# A nanobody against ElaA, replacement by replacement

A tyrosine on a strand of ElaA, a protein from Enterobacterales, lay where the starting nanobody's CDR1 and CDR3 loops met the target. Every structure and binding effect described here came from computational prediction, and none was measured.

Target sequence: MDGDDLVGDNRHILGWHQDELVAYARILKSDNESDPVVIGRVIVSDAWRGAKLGQQLMAKTLESCGRHWPDKPLYLGAQAHLQPFYARFGFIPVTDVYDEDGIPHRGMAREVHQA

Starting nanobody, numbered sequentially along the chain: QGQLVESGGGLVQPGGSLRLSCADAGSFFGALIVGWYRQAPGKERELVARIFLRSDIKYADFVKGRFTISRDNAKSTLYLQMNSLKPEDTAMYYCAKIIYPSPSERQDYWGQGTRVTVSA

Predicted structure:
Amino acid sequence: MDGDDLVGDNRHILGWHQDELVAYARILKSDNESDPVVIGRVIVSDAWRGAKLGQQLMAKTLESCGRHWPDKPLYLGAQAHLQPFYARFGFIPVTDVYDEDGIPHRGMAREVHQA
Amino acid sequence: QGQLVESGGGLVQPGGSLRLSCADAGSFFGALIVGWYRQAPGKERELVARIFLRSDIKYADFVKGRFTISRDNAKSTLYLQMNSLKPEDTAMYYCAKIIYPSPSERQDYWGQGTRVTVSA
Repeated sequence: MDGDDLVGDNRHILGWHQDELVAYARILKSDNESDPVVIGRVIVSDAWRGAKLGQQLMAKTLESCGRHWPDKPLYLGAQAHLQPFYARFGFIPVTDVYDEDGIPHRGMAREVHQA
Repeated sequence: QGQLVESGGGLVQPGGSLRLSCADAGSFFGALIVGWYRQAPGKERELVARIFLRSDIKYADFVKGRFTISRDNAKSTLYLQMNSLKPEDTAMYYCAKIIYPSPSERQDYWGQGTRVTVSA
């Protein structure tokens, strides 16, 4: 049950329950040596929303980033109400709240050397 | 966001030391990346050292062990301590900060640079 490491130029993590796609994350790599890896489009279906599926998706995404870009820090745009969820994985807020398609978001970043 | 002003460059003998400073009229607080870059005549600008977030430091391979990046948030100042300088370190040194008001909106701020010349 899961997506694979590579689709095209970006990485996608897919979560399946039987034949239904229930979770999705996208990893965008930066070309600039000094820039972070951006994690985008973290989606968990409403029917399967819960800490366990979201945690599994994030754990898989972090594993993939660590395997492919071990020396790059991470950056994502989080829905503002999900900040506590990302905080459990070592992300901290680094922007003000901003609007993305009518939903409050906040940029969050994770250093490489998190224990 | 503020203006970045580098200082501390100059002429120095091989093996010498210099400490570069970068003052930010605004604030380094909230910048995702702050760092030092250099450009020698006829060459592309290249990373020297940068701090990501709070303490995630990266040095270019050519400068490890000789240079130390640090910052003082209370003074809004970024530093580069350069030891064991070599003639090939001769370049214009730039301070930069990178702000992301949102993930899709990158803003790069650069100083005017300070010249470092290493010659006998």

That tyrosine, Tyr75, touched binder Leu32, Tyr100 and Pro103. CDR2 covered target Ile92, Val94 and Ala109 and hydrogen-bonded to Glu111 and Val112. A target loop carrying Glu33, Ser34 and Asp35 supplied further hydrogen bonds and salt bridges.

## The acidic loop and the hydrophobic patch

The first design, R106K in CDR3, left predicted binding essentially unchanged. Lysine kept the arginine's salt bridge to target Asp35, suggesting that either positive side chain could serve. Elsewhere, binder Asp56 gained contacts with target His113 while losing packing against Val112, and binder Arg54 left target Ile92. The starting sequence remained the running best.

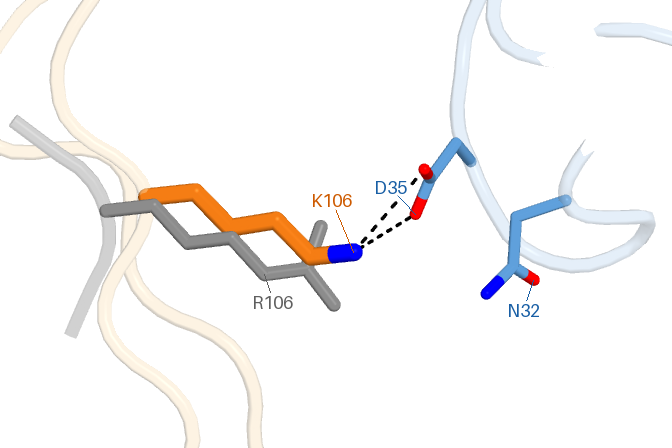
R106K beside target Asn32 and Asp35, with the old side chain gray, the new one orange and target residues blue. Each close-up shows one of several predicted models, with close polar atoms joined by dashes; the text goes by what most predictions agree on, which may be fewer bonds.

With I33L+L53G+R54G, predicted binding was much weaker. Binder Ile33 had only grazed the target, but Leu53 had rested against target Ile92, Val94, Ala109 and Glu111, and binder Arg54 had touched Ile92. Adjacent glycines removed those side chains and may have loosened CDR2, although no reliable pose emerged and the replacements could not be judged separately.

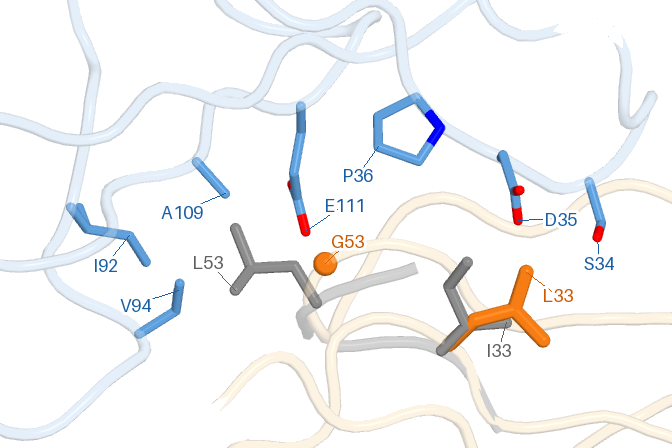
L53G and I33L laid onto the earlier pose, near target Ser34 to Pro36, Ile92, Val94, Ala109 and Glu111.

L53G+Q107K was predicted to bind worse, and its placement was uncertain. It removed the same leucine and added a positive charge at CDR3 position 107, where glutamine had made no lasting target contact. Either replacement, or their combination, could have been responsible.

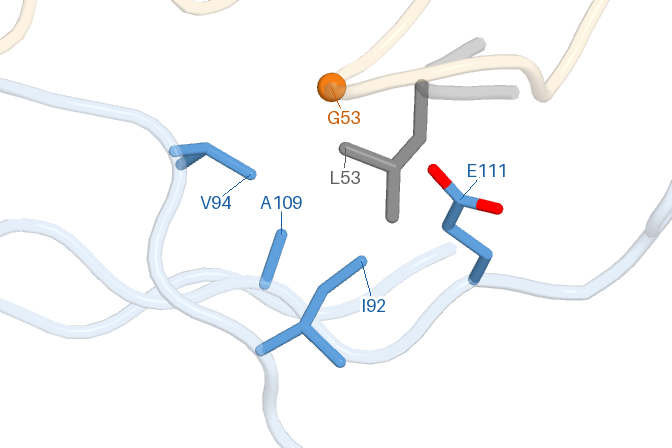
L53G with target Ile92, Val94, Ala109 and Glu111.

The combination L32E+S55R+Y100L was computed to be strongly unfavorable, with no dependable pose. Binder Leu32 and Tyr100 had both leaned on target Tyr75, while binder Ser55 had hydrogen-bonded to target Glu111. A charge in a hydrophobic contact, a lost aromatic ring and a bulky substitute for serine were all plausible costs.

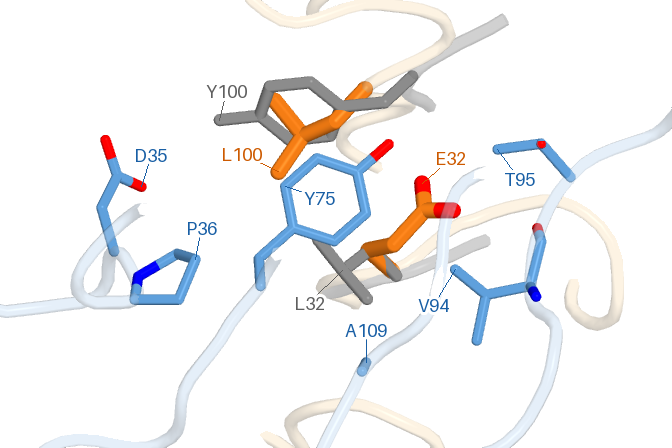
L32E and Y100L overlaid on the earlier pose, with target residues including Tyr75 and Val94.

F29D+L53G+P101R improved the modelled interface and became the running best. Binder position 29 made no steady contact before or after. Gly53 gave up the leucine's packing and merely brushed target Glu111, and binder Arg101, like the proline, touched the target only lightly. Binder Pro103 traded target Tyr98 for Val38, and binder Asp56 exchanged a hydrogen bond with target Glu111 for one to the His113 backbone. These shifts did not clearly explain the gain, but Leu53 was evidently dispensable in this combination.

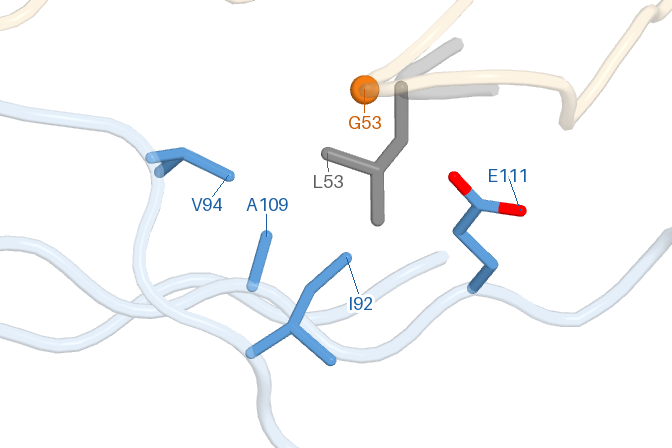
L53G facing target Ile92, Val94, Ala109 and Glu111.

## The target strands beneath CDR3 and CDR2

For S102L+E105N, the predicted effect was positive, and both replacements were carried forward. Binder Ser102 had touched target Tyr98; leucine reached target Val38, Tyr75, Leu76 and Gly77, and its backbone hydrogen-bonded to Tyr98. Binder Tyr100 also gained a backbone hydrogen bond to target Tyr75, and binder Pro103 moved against target Glu100. Position 105 stayed without a steady partner, so added hydrophobic packing seemed the likelier cause, though it was not isolated.

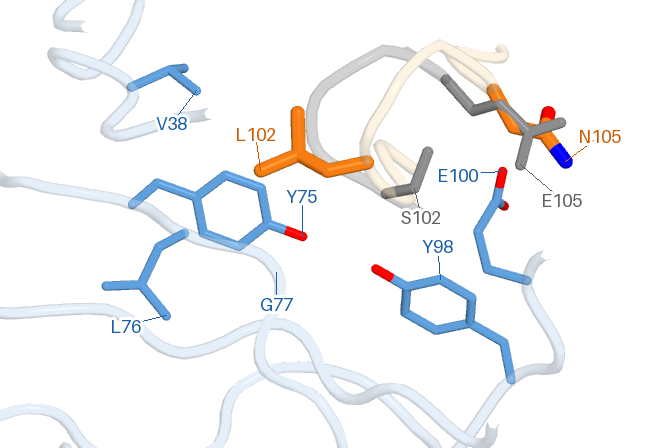
S102L and E105N with target Val38, Tyr75, Leu76, Gly77, Tyr98 and Glu100.

F52E made the modelled interface deteriorate sharply. The CDR2 phenylalanine had nestled among target Pro36, Pro73, Tyr75 and Ala109, whereas the glutamate design could not be placed with confidence. This largely nonpolar pocket probably suited the phenyl ring closely and offered little compensation for burying a charge.

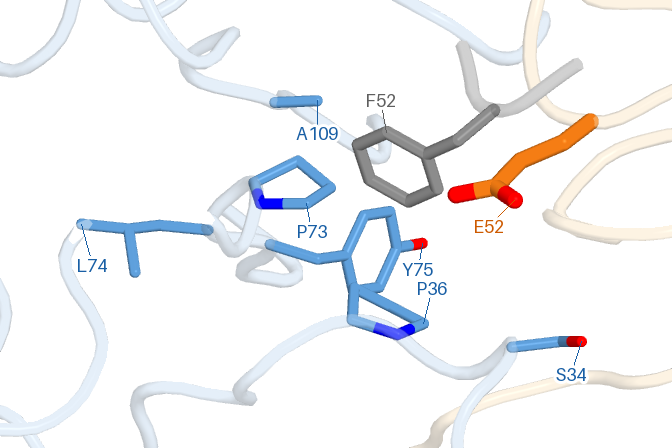
F52E among target residues including Pro36, Pro73, Tyr75 and Ala109.

R101P, a return to the starting residue, weakened predicted binding. In the running best, binder Arg101 lay against target Tyr98, which proline hardly reached. Binder Leu102 shifted from target Val38 and Tyr75 toward Tyr98, and binder Tyr100 lost its backbone hydrogen bond to Tyr75. Proline's constrained backbone may have kept its neighbors from seating well.

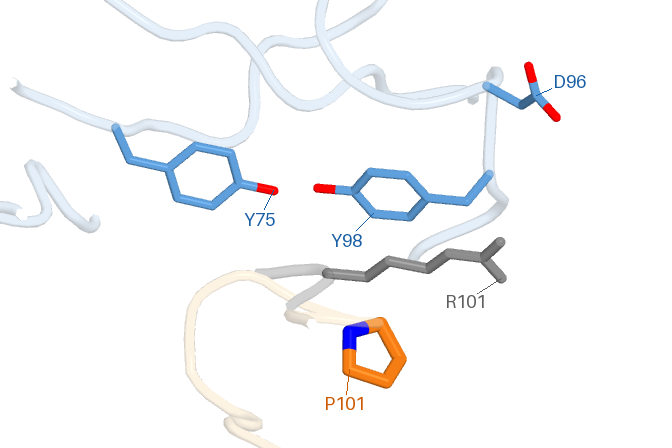
R101P near target Tyr75, Asp96 and Tyr98.

The R54Y design was predicted to bind far worse and had no well-defined pose. Binder Arg54 had packed against target Ile92, hydrogen-bonded to the Pro93 backbone and used its own backbone to bond with Glu111. A rigid ring presumably could not reproduce arginine's flexible reach and hydrogen-bonding tip.

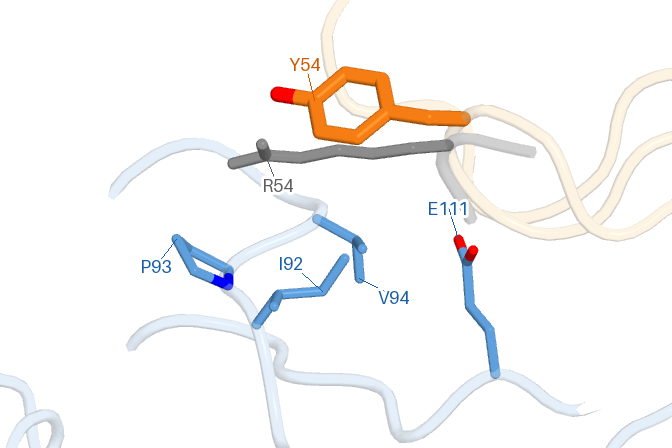
R54Y laid onto the earlier pose, beside target Ile92, Pro93, Val94 and Glu111.

## CDR1 and the target's C-terminal stretch

V34I was computed to be favorable and joined the running best. Neither valine nor isoleucine at this CDR1 position contacted the target steadily, so the contacts did not explain the result. The extra carbon might have improved packing within the nanobody.

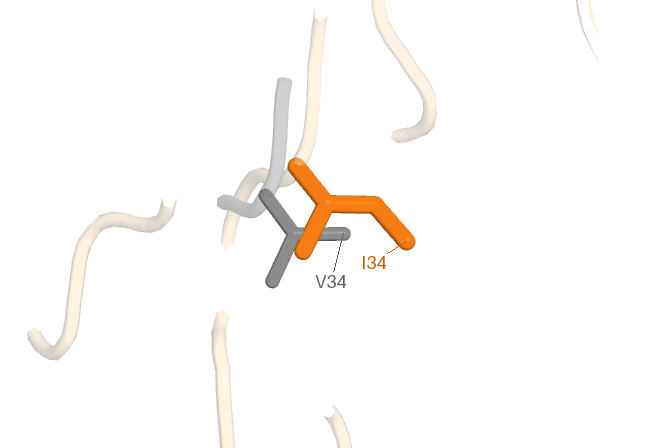
V34I, with no target residue close enough to be drawn.

Predicted binding became much weaker with D56Y. Binder Asp56 had fitted against target Pro73, Glu111, Val112 and His113, hydrogen-bonding to the backbone of the last two. A short carboxylate is well suited to accepting bonds from backbone amides. Tyrosine probably lost that arrangement and crowded the site, though its design gave no trustworthy pose.

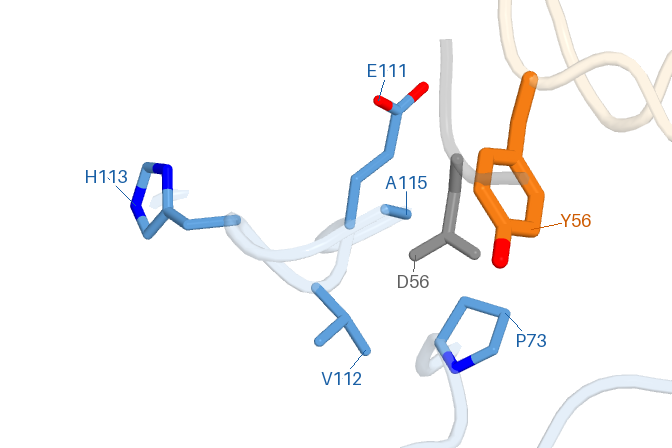
D56Y with target Pro73, Glu111, Val112, His113 and Ala115.

## Arginines and aromatic contacts in CDR2 and CDR3

R101P was tried again, now alongside binder Ile34, and its predicted effect was strongly negative. Position 101 again lost most of its contact with target Tyr98, binder Tyr100 lost its bond to target Tyr75, and binder Leu102 left target Val38. The repetition supported the inference that position 101 influenced the seating of the surrounding loop.

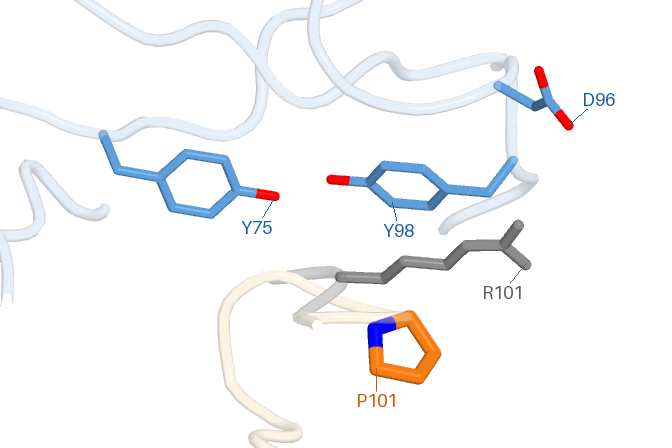
R101P with target Tyr75, Asp96 and Tyr98.

Under R54M+R106N, the modelled interface deteriorated greatly, leaving no credible pose. Methionine lacked the polar tip with which binder Arg54 had bonded to target Pro93, and neutral asparagine could not replace the salt bridge from binder Arg106 to target Asp35. Their shares of the loss were unresolved.

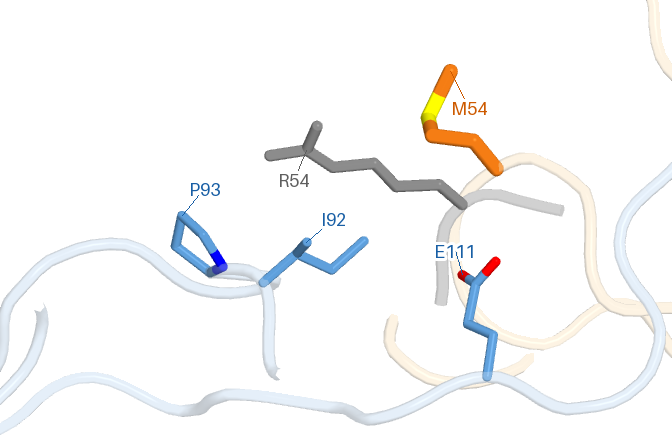
R54M overlaid on the earlier pose, near target Ile92, Pro93 and Glu111.

F52Y was computed to be highly unfavorable. It added only a hydroxyl to the ring held among target Pro36, Pro73, Tyr75 and Ala109, yet the nanobody's placement became uncertain. Together with F52E, this suggested a snug pocket with little tolerance for polar groups.

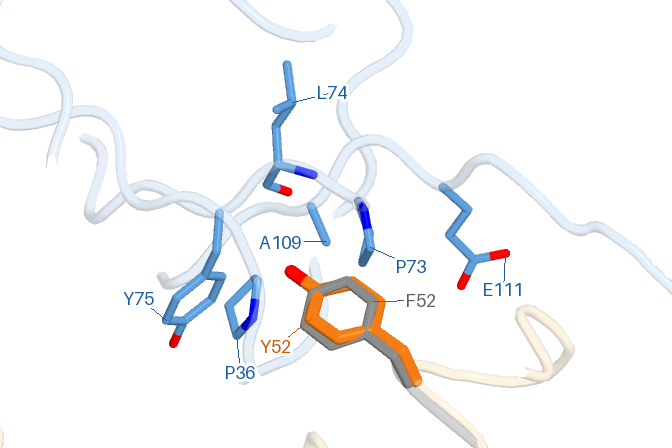
F52Y laid onto the earlier pose, among target residues including Pro36, Pro73, Tyr75 and Ala109.

L102F gave stronger predicted binding and was kept in the running best. Leucine had contacted target Val38, Tyr75, Leu76 and Gly77; phenylalanine lay against target Leu28, Val38 and Gly40 and preserved the backbone hydrogen bond to Tyr98. The broad ring probably covered this strand surface better, where glycine's lack of a side chain left room.

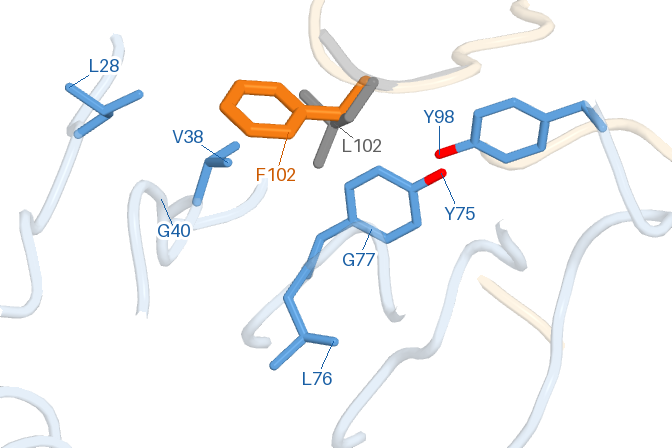
L102F with target Leu28, Val38, Gly40, Tyr75, Leu76, Gly77 and Tyr98.

## Small binder residues near target Val94 and Glu111

A31K+S55A+P103K was predicted to bind much worse, without a settled pose. Binder Ala31 had skimmed target Val94, and binder Pro103 had rested on target Glu100. Alanine removed the Ser55 hydroxyl that bonded to target Glu111, while the lysines added bulk and charge. Any of these could have contributed.

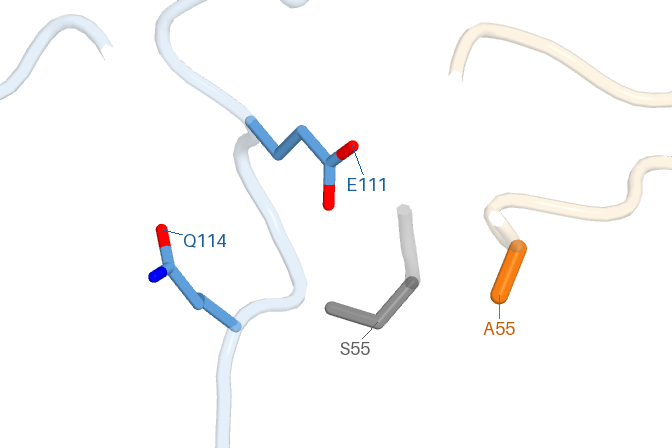
S55A beside target Glu111 and Gln114.

G53H had a large negative predicted effect. Binder Gly53 had made only glancing contact with target Val94 and Glu111, and the histidine design yielded no reliable placement. Leucine had fitted here earlier, so size alone was an incomplete explanation. The polar ring may have suited the patch poorly, or the loop may have come to depend on glycine's flexibility.

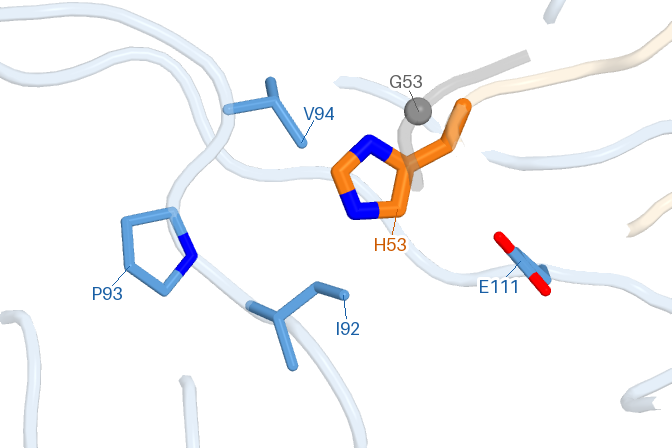
G53H near target Ile92, Pro93, Val94 and Glu111.

## The whole interface

The overall best design carried F29D+V34I+L53G+P101R+S102F+E105N. It was predicted to bind far better than the start, with a confidently modelled interface.

Final sequence: QGQLVESGGGLVQPGGSLRLSCADAGSFDGALIIGWYRQAPGKERELVARIFGRSDIKYADFVKGRFTISRDNAKSTLYLQMNSLKPEDTAMYYCAKIIYRFPSNRQDYWGQGTRVTVSA

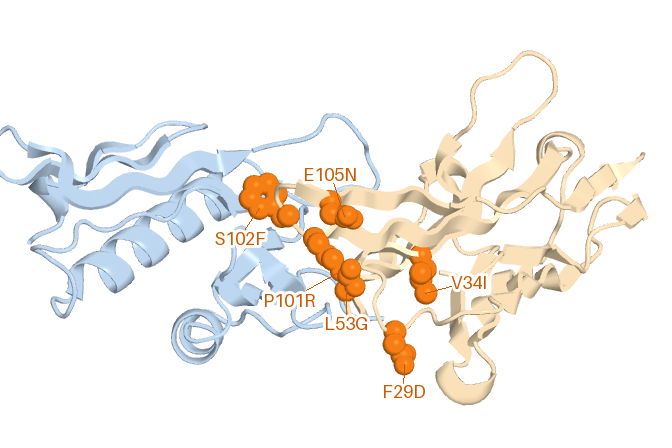
The final complex, with the target pale blue, the binder pale orange and side chains that differ from the start as orange spheres.

In CDR3, the predictions favored a large hydrophobic residue at position 102, best of all phenylalanine, over target Leu28, Val38 and Gly40. They favored arginine over proline at binder position 101, with binder Tyr100 held against target Tyr75. Either arginine or lysine at 106 paired with target Asp35, and away from the contacts, isoleucine was preferred at binder position 34.

In CDR2, they favored Phe52 in the nonpolar pocket, with Arg54 and Asp56 bonding to the target backbone. Binder Ser55 bonded to target Glu111 but was replaced only in combinations, while binder Tyr37, Leu47, Arg50 and Lys58 held target Glu33 and Ser34 and were never varied. The clearest things to avoid, by these predictions, were polar groups at binder position 52, histidine at 53, tyrosine at 54 or 56, and proline at 101.